Researcher: How does a nanobody grip a site where hydrophobic helical side chains and prolines lie among charged residues? The target is S-adenosylmethionine decarboxylase proenzyme from a marine sediment metagenome. Numbering is sequential along each chain.

Target: MAILIIGGKARRNKEVLHDHDVLREWMPELCRLIGMKPVGDVHIQPYGHWEGGAPSAVQFVEESAILIHTYPERDYIEFVLHSCKAIPGEGPEGGPVTDAIVAQLALDVRERHYLGSFNWRTLSQ

Starting nanobody: QVQLVETGGGLVQPGGSLRLSCTASGFTLDNYILTWYRQAPGKQRELVAVINTKYDATNYTDSVRGRFTISRDNTKNMVYLQMNSLKPEDTAVYYCNVASNNSWGQGTQVTVSS

Folding the sequences together gives this model.
Amino acid sequence: MAILIIGGKARRNKEVLHDHDVLREWMPELCRLIGMKPVGDVHIQPYGHWEGGAPSAVQFVEESAILIHTYPERDYIEFVLHSCKAIPGEGPEGGPVTDAIVAQLALDVRERHYLGSFNWRTLSQ
Amino acid sequence: QVQLVETGGGLVQPGGSLRLSCTASGFTLDNYILTWYRQAPGKQRELVAVINTKYDATNYTDSVRGRFTISRDNTKNMVYLQMNSLKPEDTAVYYCNVASNNSWGQGTQVTVSS
Repeated sequence: MAILIIGGKARRNKEVLHDHDVLREWMPELCRLIGMKPVGDVHIQPYGHWEGGAPSAVQFVEESAILIHTYPERDYIEFVLHSCKAIPGEGPEGGPVTDAIVAQLALDVRERHYLGSFNWRTLSQ
Repeated sequence: QVQLVETGGGLVQPGGSLRLSCTASGFTLDNYILTWYRQAPGKQRELVAVINTKYDATNYTDSVRGRFTISRDNTKNMVYLQMNSLKPEDTAVYYCNVASNNSWGQGTQVTVSS
């Protein structure tokens, strides 16, 4: 099991940050790019307390989910990728999935957190 | 055991074209993230293009967008990087990589010079 969190400023394709129809079409394509098959529709929840109704979105994939939170007023986006398996090639220092996400938005990465190969049964130690 | 071999590099004039090939052996390219990277002398390795081989979904770094095309030949277990409108700034050693294997070959040299 792995979790990848990426936060950064988008420099391209900024419509994704605020246009719900663009985001709804884009999330399944992002899933395919990173090798995760989208399952069902993307669910978008607008944030009522953010100006412009910033989208919070989830796309289920096989055995996992991808979450996105946007802050359009800051050109900022956060990704949370949960996978039941290792994310191929990803590690503490980066990887191809991070690189692909960065390329989608020409992302200026501000935060990246990777938690890999974790078994929740060992957390009770 | 994955092997990836890059071919197709060479010397080319500015404005010219080259096609790089990444040939996989020991496995079939059926559900992998394959990335072309490049490294110029004295610089860090940088992403150039990425393809998911199951869905043929692609993306590119800004400096090559519109000039380079990554593609796959389903019948040959190969991924290509078509490089058009080459510039001196594209001079580098080009590497292909498959994420799950974290394997790097020796790369192929591309030199763009008049």

Modeller: Binding, poses and contacts here are all computer predictions, not measurements. Initially, CDR2 lies against the target's helical Arg32 and Leu33, CDR1 reaches its Ile34, and CDR3 meets its Pro88, Gly89 and Pro96. The framework contacts the target's Asp99 and Arg12.

Researcher: The binder's Ile33 touches target Ile34, its Ala57 touches target Arg32 and Leu33, and its Ala99 touches target Pro88 and Pro96, with a backbone hydrogen bond to Gly89. Do Ile33→Val, Ala57→Phe and Ala99→Leu together leave binding unchanged?

Modeller: No, predicted binding goes down, and no reliable pose emerges. Enlarging both alanines may crowd the interface, but the substitutions cannot be judged separately.

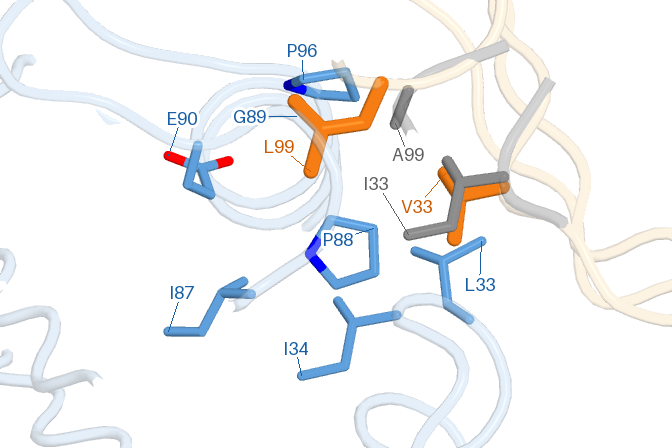
Ala99→Leu and Ile33→Val overlaid on the parent pose near target Ile34, Pro88 and Pro96, with old side chains gray, new ones orange and target residues blue. Dashes in these pictures mark polar contacts in a single prediction; the text counts only contacts that most of the models share.

Researcher: I'm considering ordering Ala57→Val, at that CDR2 contact with target Arg32 and Leu33. Does it bind better or worse?

Modeller: Better, by prediction, so it becomes the parent sequence. Valine touches the same residues, and its extra methyl groups probably fill the space beside the helix more completely.

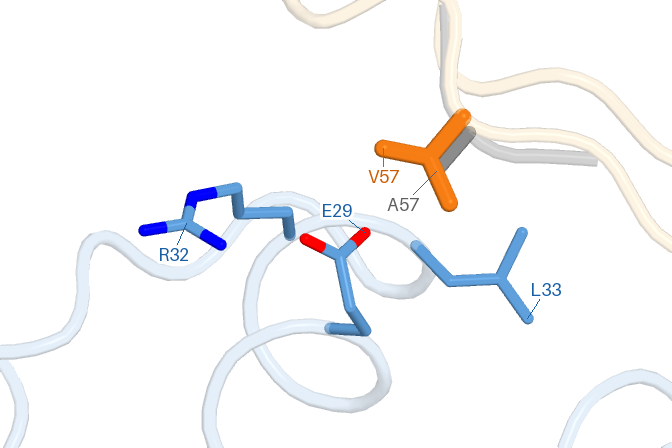
Ala57→Val beside target Glu29, Arg32 and Leu33.

Researcher: In CDR2, Tyr55 rests against target Arg32 and Gly35. Does Tyr55→Asp undermine what the parent sequence does well?

Modeller: Yes, predicted binding falls sharply, with no dependable pose. A carboxylate might seem a natural partner for arginine, but it probably cannot replace the ring's broad contact.

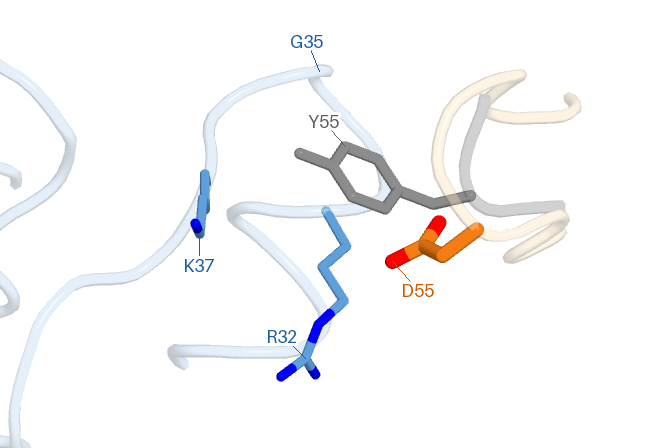
Tyr55→Asp overlaid on the parent pose near target Arg32, Gly35 and Lys37.

Researcher: Besides Tyr55, CDR2 has Asn52 against target Arg32 and Leu33, and Thr58 grazing that leucine. Is it correct that combining Asn52→Ile, Tyr55→Arg and Thr58→Asn outperforms the parent sequence?

Modeller: Incorrect; it is predicted to underperform badly, and its placement is uncertain. An arginine facing the target's Arg32 could be repelled, though any of the substitutions might be responsible.

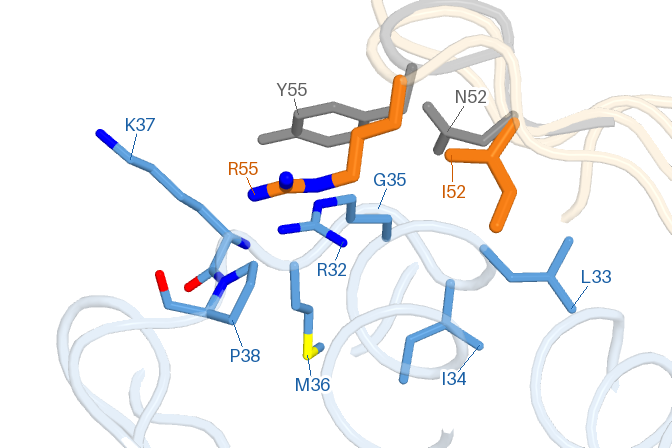
Tyr55→Arg and Asn52→Ile overlaid on the parent pose near target Arg32, Leu33 and Lys37.

Researcher: Does Asn52→Asp alone, against target Arg32 and Leu33, leave binding unchanged?

Modeller: No, computed binding drops steeply and the model cannot settle on a pose. The shape is similar, so the likely cost is losing a hydrogen bond donor and partly burying a charge.

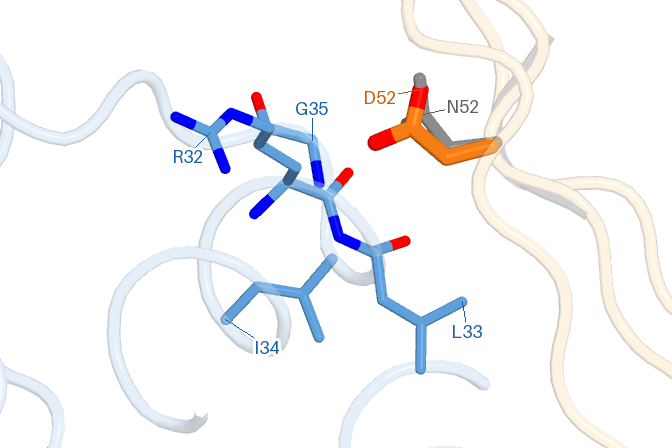
Asn52→Asp overlaid on the parent pose near target Arg32 and Leu33.

Researcher: Asn31 in CDR1 only brushes target Gly35. Would Asn31→Asp bind better or worse?

Modeller: Much better, the model predicts, and it becomes the parent sequence. The aspartate has no persistent target contact, so contacts don't explain the gain. Longer-range attraction to the target's Arg32 and Lys37 is one possibility.

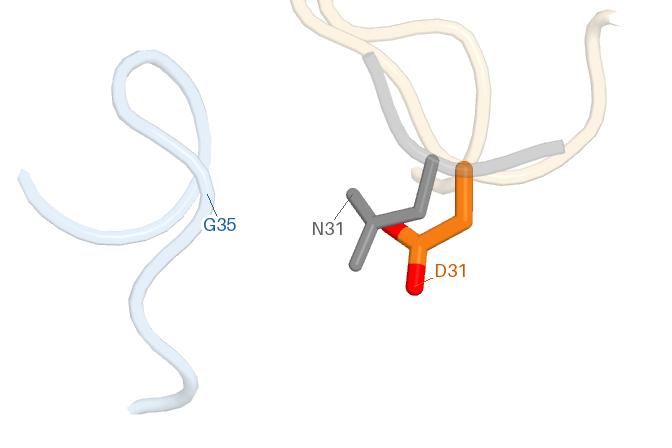
Asn31→Asp near target Gly35.

Researcher: Leu29, also in CDR1, makes no steady contact with the target. Does Leu29→Ile undermine the parent sequence?

Modeller: Yes, predicted binding declines. Isoleucine doesn't engage the target either, so the effect is presumably indirect, perhaps through the loop's own packing.

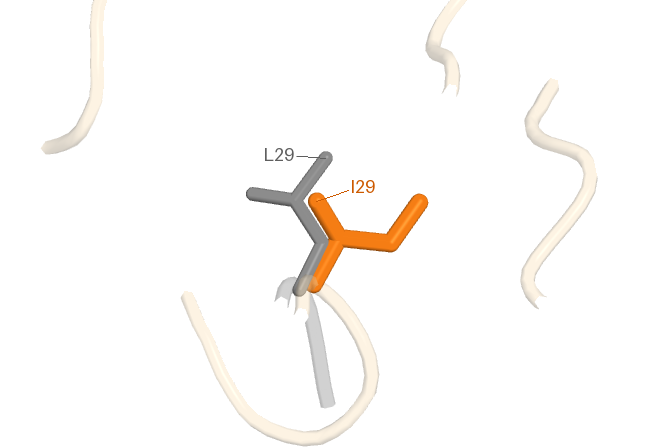
Leu29→Ile, with no target residue close enough to draw.

Researcher: Its neighbour Asp30 also lacks a lasting target contact. Is it correct that Asp30→Asn outperforms the parent sequence?

Modeller: Incorrect; predicted binding is far weaker, without a trustworthy pose. No lost contact accounts for that, but alongside Asn31→Asp it suggests that negative charge helps this stretch of CDR1.

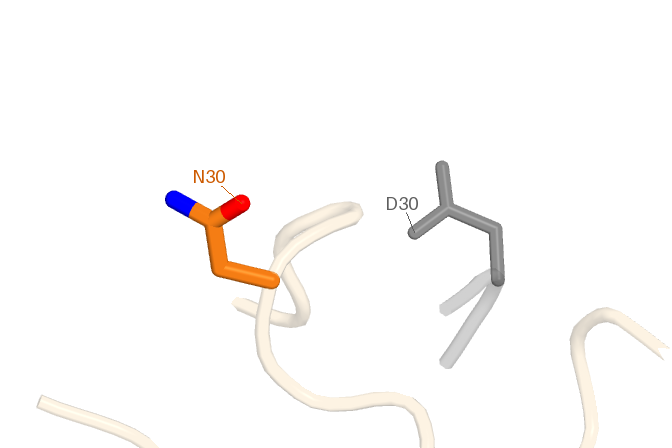
Asp30→Asn overlaid on the parent pose, with no target residue close enough to draw.

Researcher: Asn97 in CDR3 lightly touches target Pro96. Does Asn97→Val leave binding unchanged?

Modeller: No, modelled binding goes down a long way. Valine holds no steady contact with the target. So faint a touch hardly explains the drop, and the amide may instead help shape CDR3.

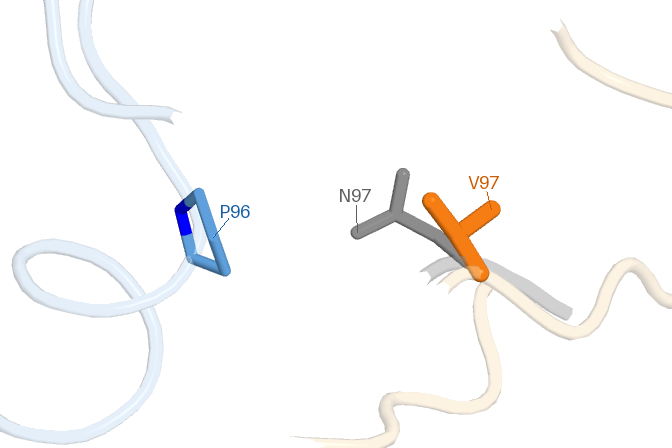
Asn97→Val near target Pro96.

Researcher: The binder's Val57 now sits against target Leu33. If I order Val57→Phe, should I expect better or worse binding?

Modeller: Expect far worse, with no convincing pose. Since valine beats alanine, the space probably accepts a small branched group but not an aromatic ring.

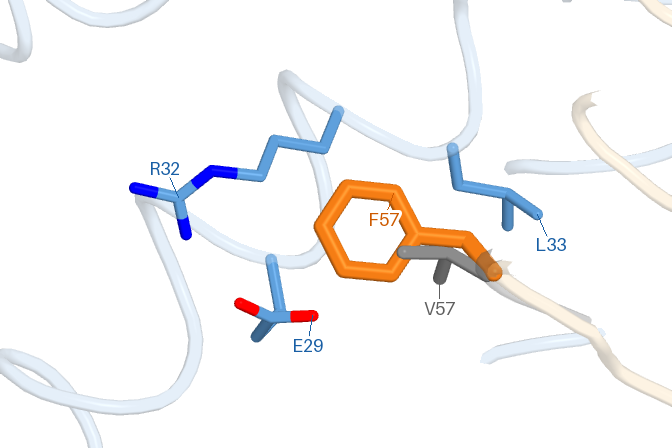
Val57→Phe overlaid on the parent pose near target Glu29, Arg32 and Leu33.

Researcher: In CDR1, Ile33 touches target Ile34, while Leu29 and Tyr32 have no regular target contact. Do Leu29→Ile, Tyr32→Glu and Ile33→Leu together undermine the parent sequence?

Modeller: No, they build on it; predicted binding improves and all three enter the parent sequence. The binder's new Leu33 lies against target Pro96 and Val97, while its Val50 loses contact with target Leu33. Its Ile29 and Glu32 make no steady target contact. New hydrophobic packing or added negative charge could explain the gain, but neither is isolated, and Leu29→Ile alone is unfavorable in the earlier background.

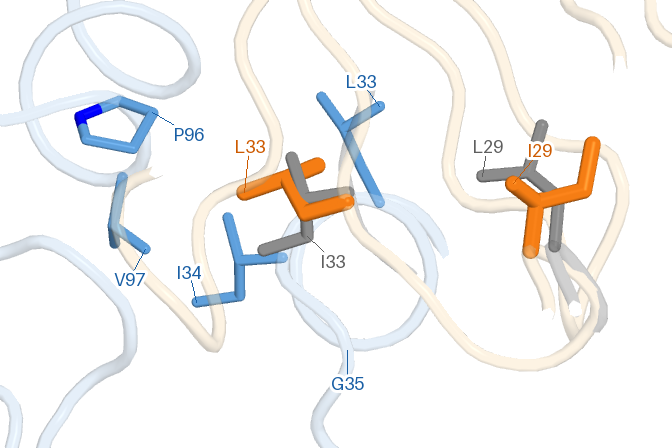
Ile33→Leu and Leu29→Ile, with target Ile34, Pro96 and Val97.

Researcher: With Glu32 in the binder's loop, Asp30 still has no stable target contact. Is it correct that Asp30→Asn outperforms this parent sequence?

Modeller: Incorrect; it again falls far short in the prediction. This time there is a pose, with Asn30 not engaging the target. The added glutamate apparently cannot substitute, so Asp30 may have a local role beyond net charge.

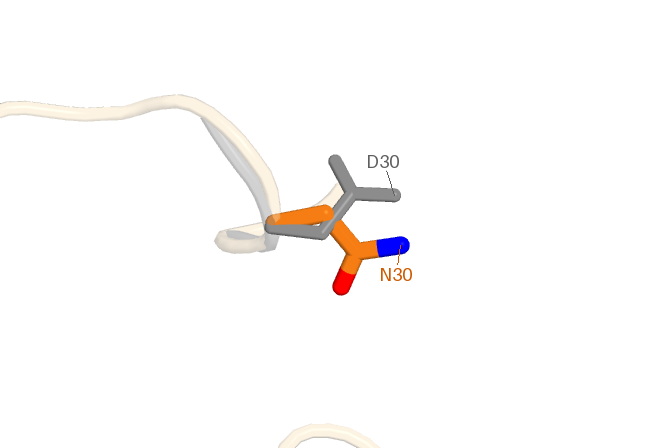
Asp30→Asn, with the parent laid onto the variant's pose and no target residue close enough to draw.

Researcher: The binder's Thr58 grazes target Leu33, its Asn59 now meets target Gln104, and its Ala99 keeps the contacts with target Pro88, Gly89 and Pro96. Do Thr58→Asn, Asn59→Leu and Ala99→Asp leave binding unchanged?

Modeller: No, predicted binding drops heavily and the pose becomes unreliable. Charge between prolines could be costly, as could leucine beside a polar glutamine, but the causes can't be separated.

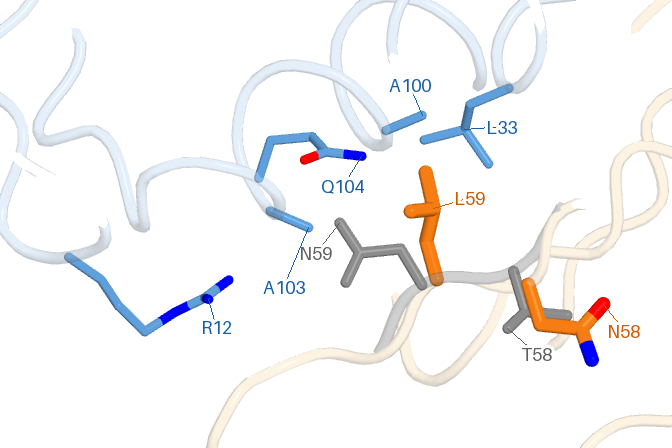
Asn59→Leu and Thr58→Asn overlaid on the parent pose near target Leu33, Ala100 and Gln104.

Researcher: The binder's Tyr55 currently leans on target Arg32. Would Tyr55→Leu bind better or worse?

Modeller: Far worse, as modelled. Leucine still reaches target Arg32, but the binder's Asn52 loses its packing against that arginine. Hydrophobic contact alone seems insufficient, and tyrosine may help seat the surrounding loop.

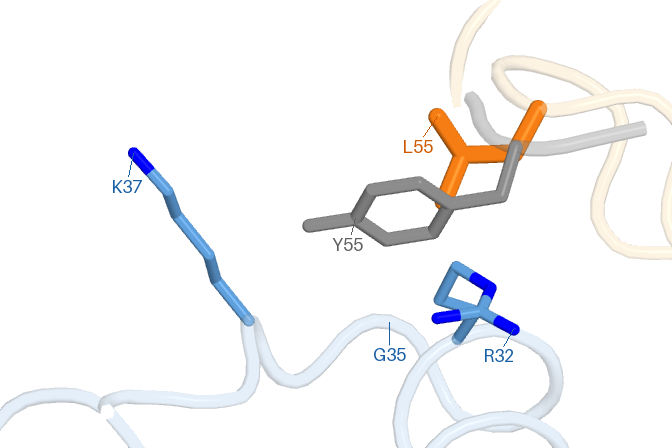
Tyr55→Leu near target Arg32, Gly35 and Lys37.

Researcher: Does Tyr55→Phe, keeping a ring at that contact with target Arg32, undermine the parent sequence?

Modeller: Yes, severely in the prediction, and no credible pose remains. Only the hydroxyl is removed, though it has no identified hydrogen bond to the target. With aspartate and leucine also faring poorly, the position seems to need both ring and hydroxyl.

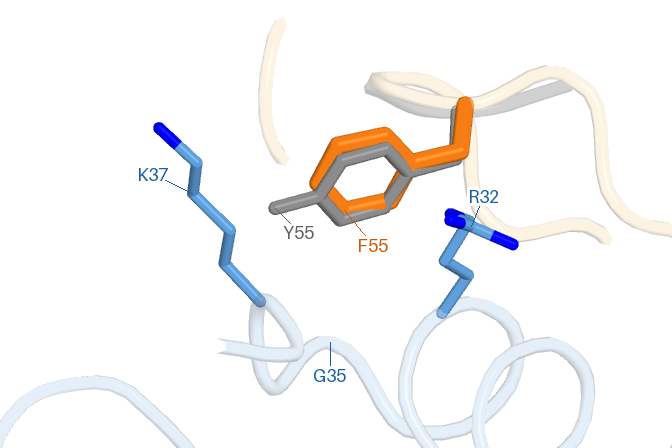
Tyr55→Phe overlaid on the parent pose near target Arg32, Gly35 and Lys37.

Researcher: Is it correct that Asn97→Asp, where CDR3 skims target Pro96, outperforms the parent sequence?

Modeller: Incorrect; computed binding is much poorer and the pose is unresolved. Both a hydrophobic and an acidic replacement lose, which points to a need for the neutral amide.

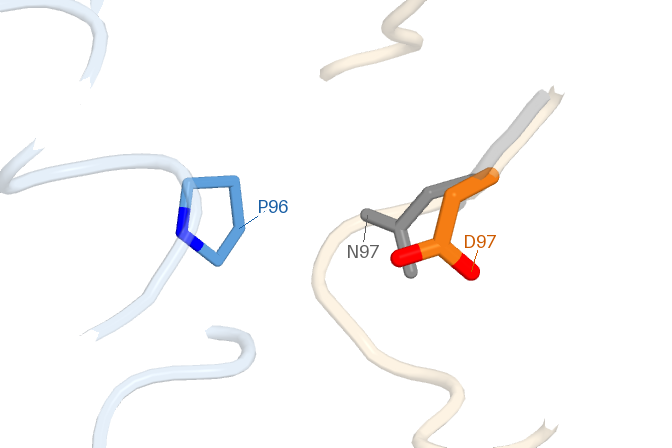
Asn97→Asp overlaid on the parent pose near target Pro96.

Researcher: The binder's Asn52 now hydrogen bonds to the backbone of target Arg32 and Leu33, and packs against both. Does Asn52→Asp leave binding unchanged here?

Modeller: No, predicted binding again plunges, with no secure pose. Asparagine can donate hydrogen bonds to backbone carbonyls, whereas a carboxylate cannot and would probably be repelled.

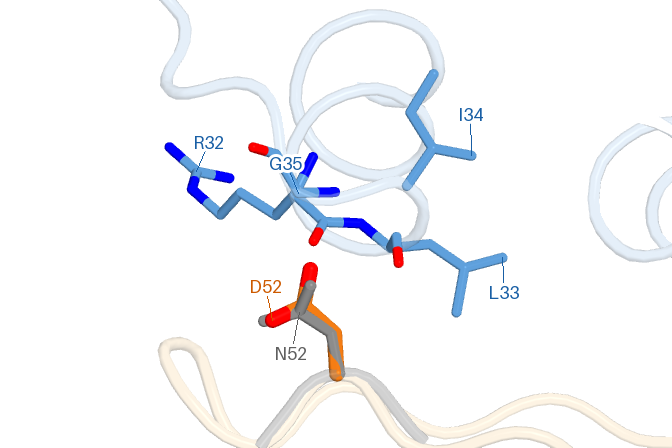
Asn52→Asp overlaid on the parent pose near target Arg32, Leu33 and Gly35.

Researcher: Which design comes out best overall?

Modeller: The one carrying Leu29→Ile, Asn31→Asp, Tyr32→Glu, Ile33→Leu and Ala57→Val. It is predicted to bind far better than the starting nanobody, with a confidently modelled interface.

Its sequence: QVQLVETGGGLVQPGGSLRLSCTASGFTIDDELLTWYRQAPGKQRELVAVINTKYDVTNYTDSVRGRFTISRDNTKNMVYLQMNSLKPEDTAVYYCNVASNNSWGQGTQVTVSS

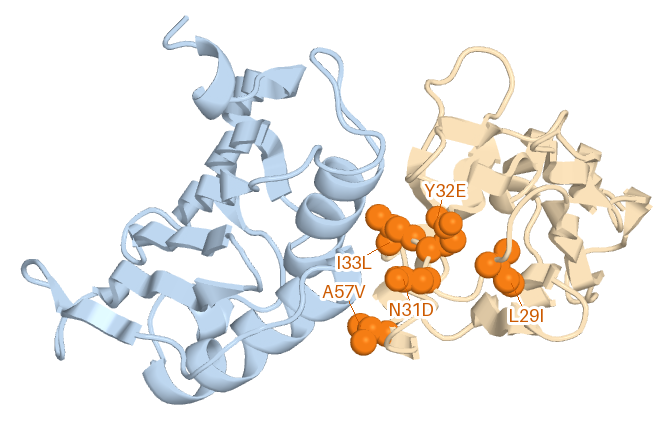
The whole final complex, target pale blue and binder pale orange, with side chains that differ from the start as orange spheres.

Researcher: What does this target want from a binder?

Modeller: The predictions favor a close CDR2 fit against the target's helix: the amide of Asn52 bonding to the backbone of target Arg32 and Leu33, Tyr55 with its hydroxyl against that arginine, and a compact Val57 against target Glu29 and Leu33. In CDR1 they favor aspartates at 30 and 31, despite no steady target contact, and in CDR3 a neutral Asn97.

Other contacts in the best design are not tested individually. The binder's Leu33 covers target Pro96 and Val97, its small Ala99 fits against target Pro88 and Pro96 with a backbone bond to Gly89, and its Asn59 meets target Gln104. In the framework, Tyr37 hydrogen bonds to target Asp99, Leu47 packs against it, and Asp62 forms a salt bridge with target Arg12.

On the binder, the predictions argue against an aromatic ring at 57, replacing Tyr55 or Asn97, and neutralizing Asp30. They favor negative charge in CDR1, but not aspartate at 52, 55 or 97, where the side chain meets the target directly.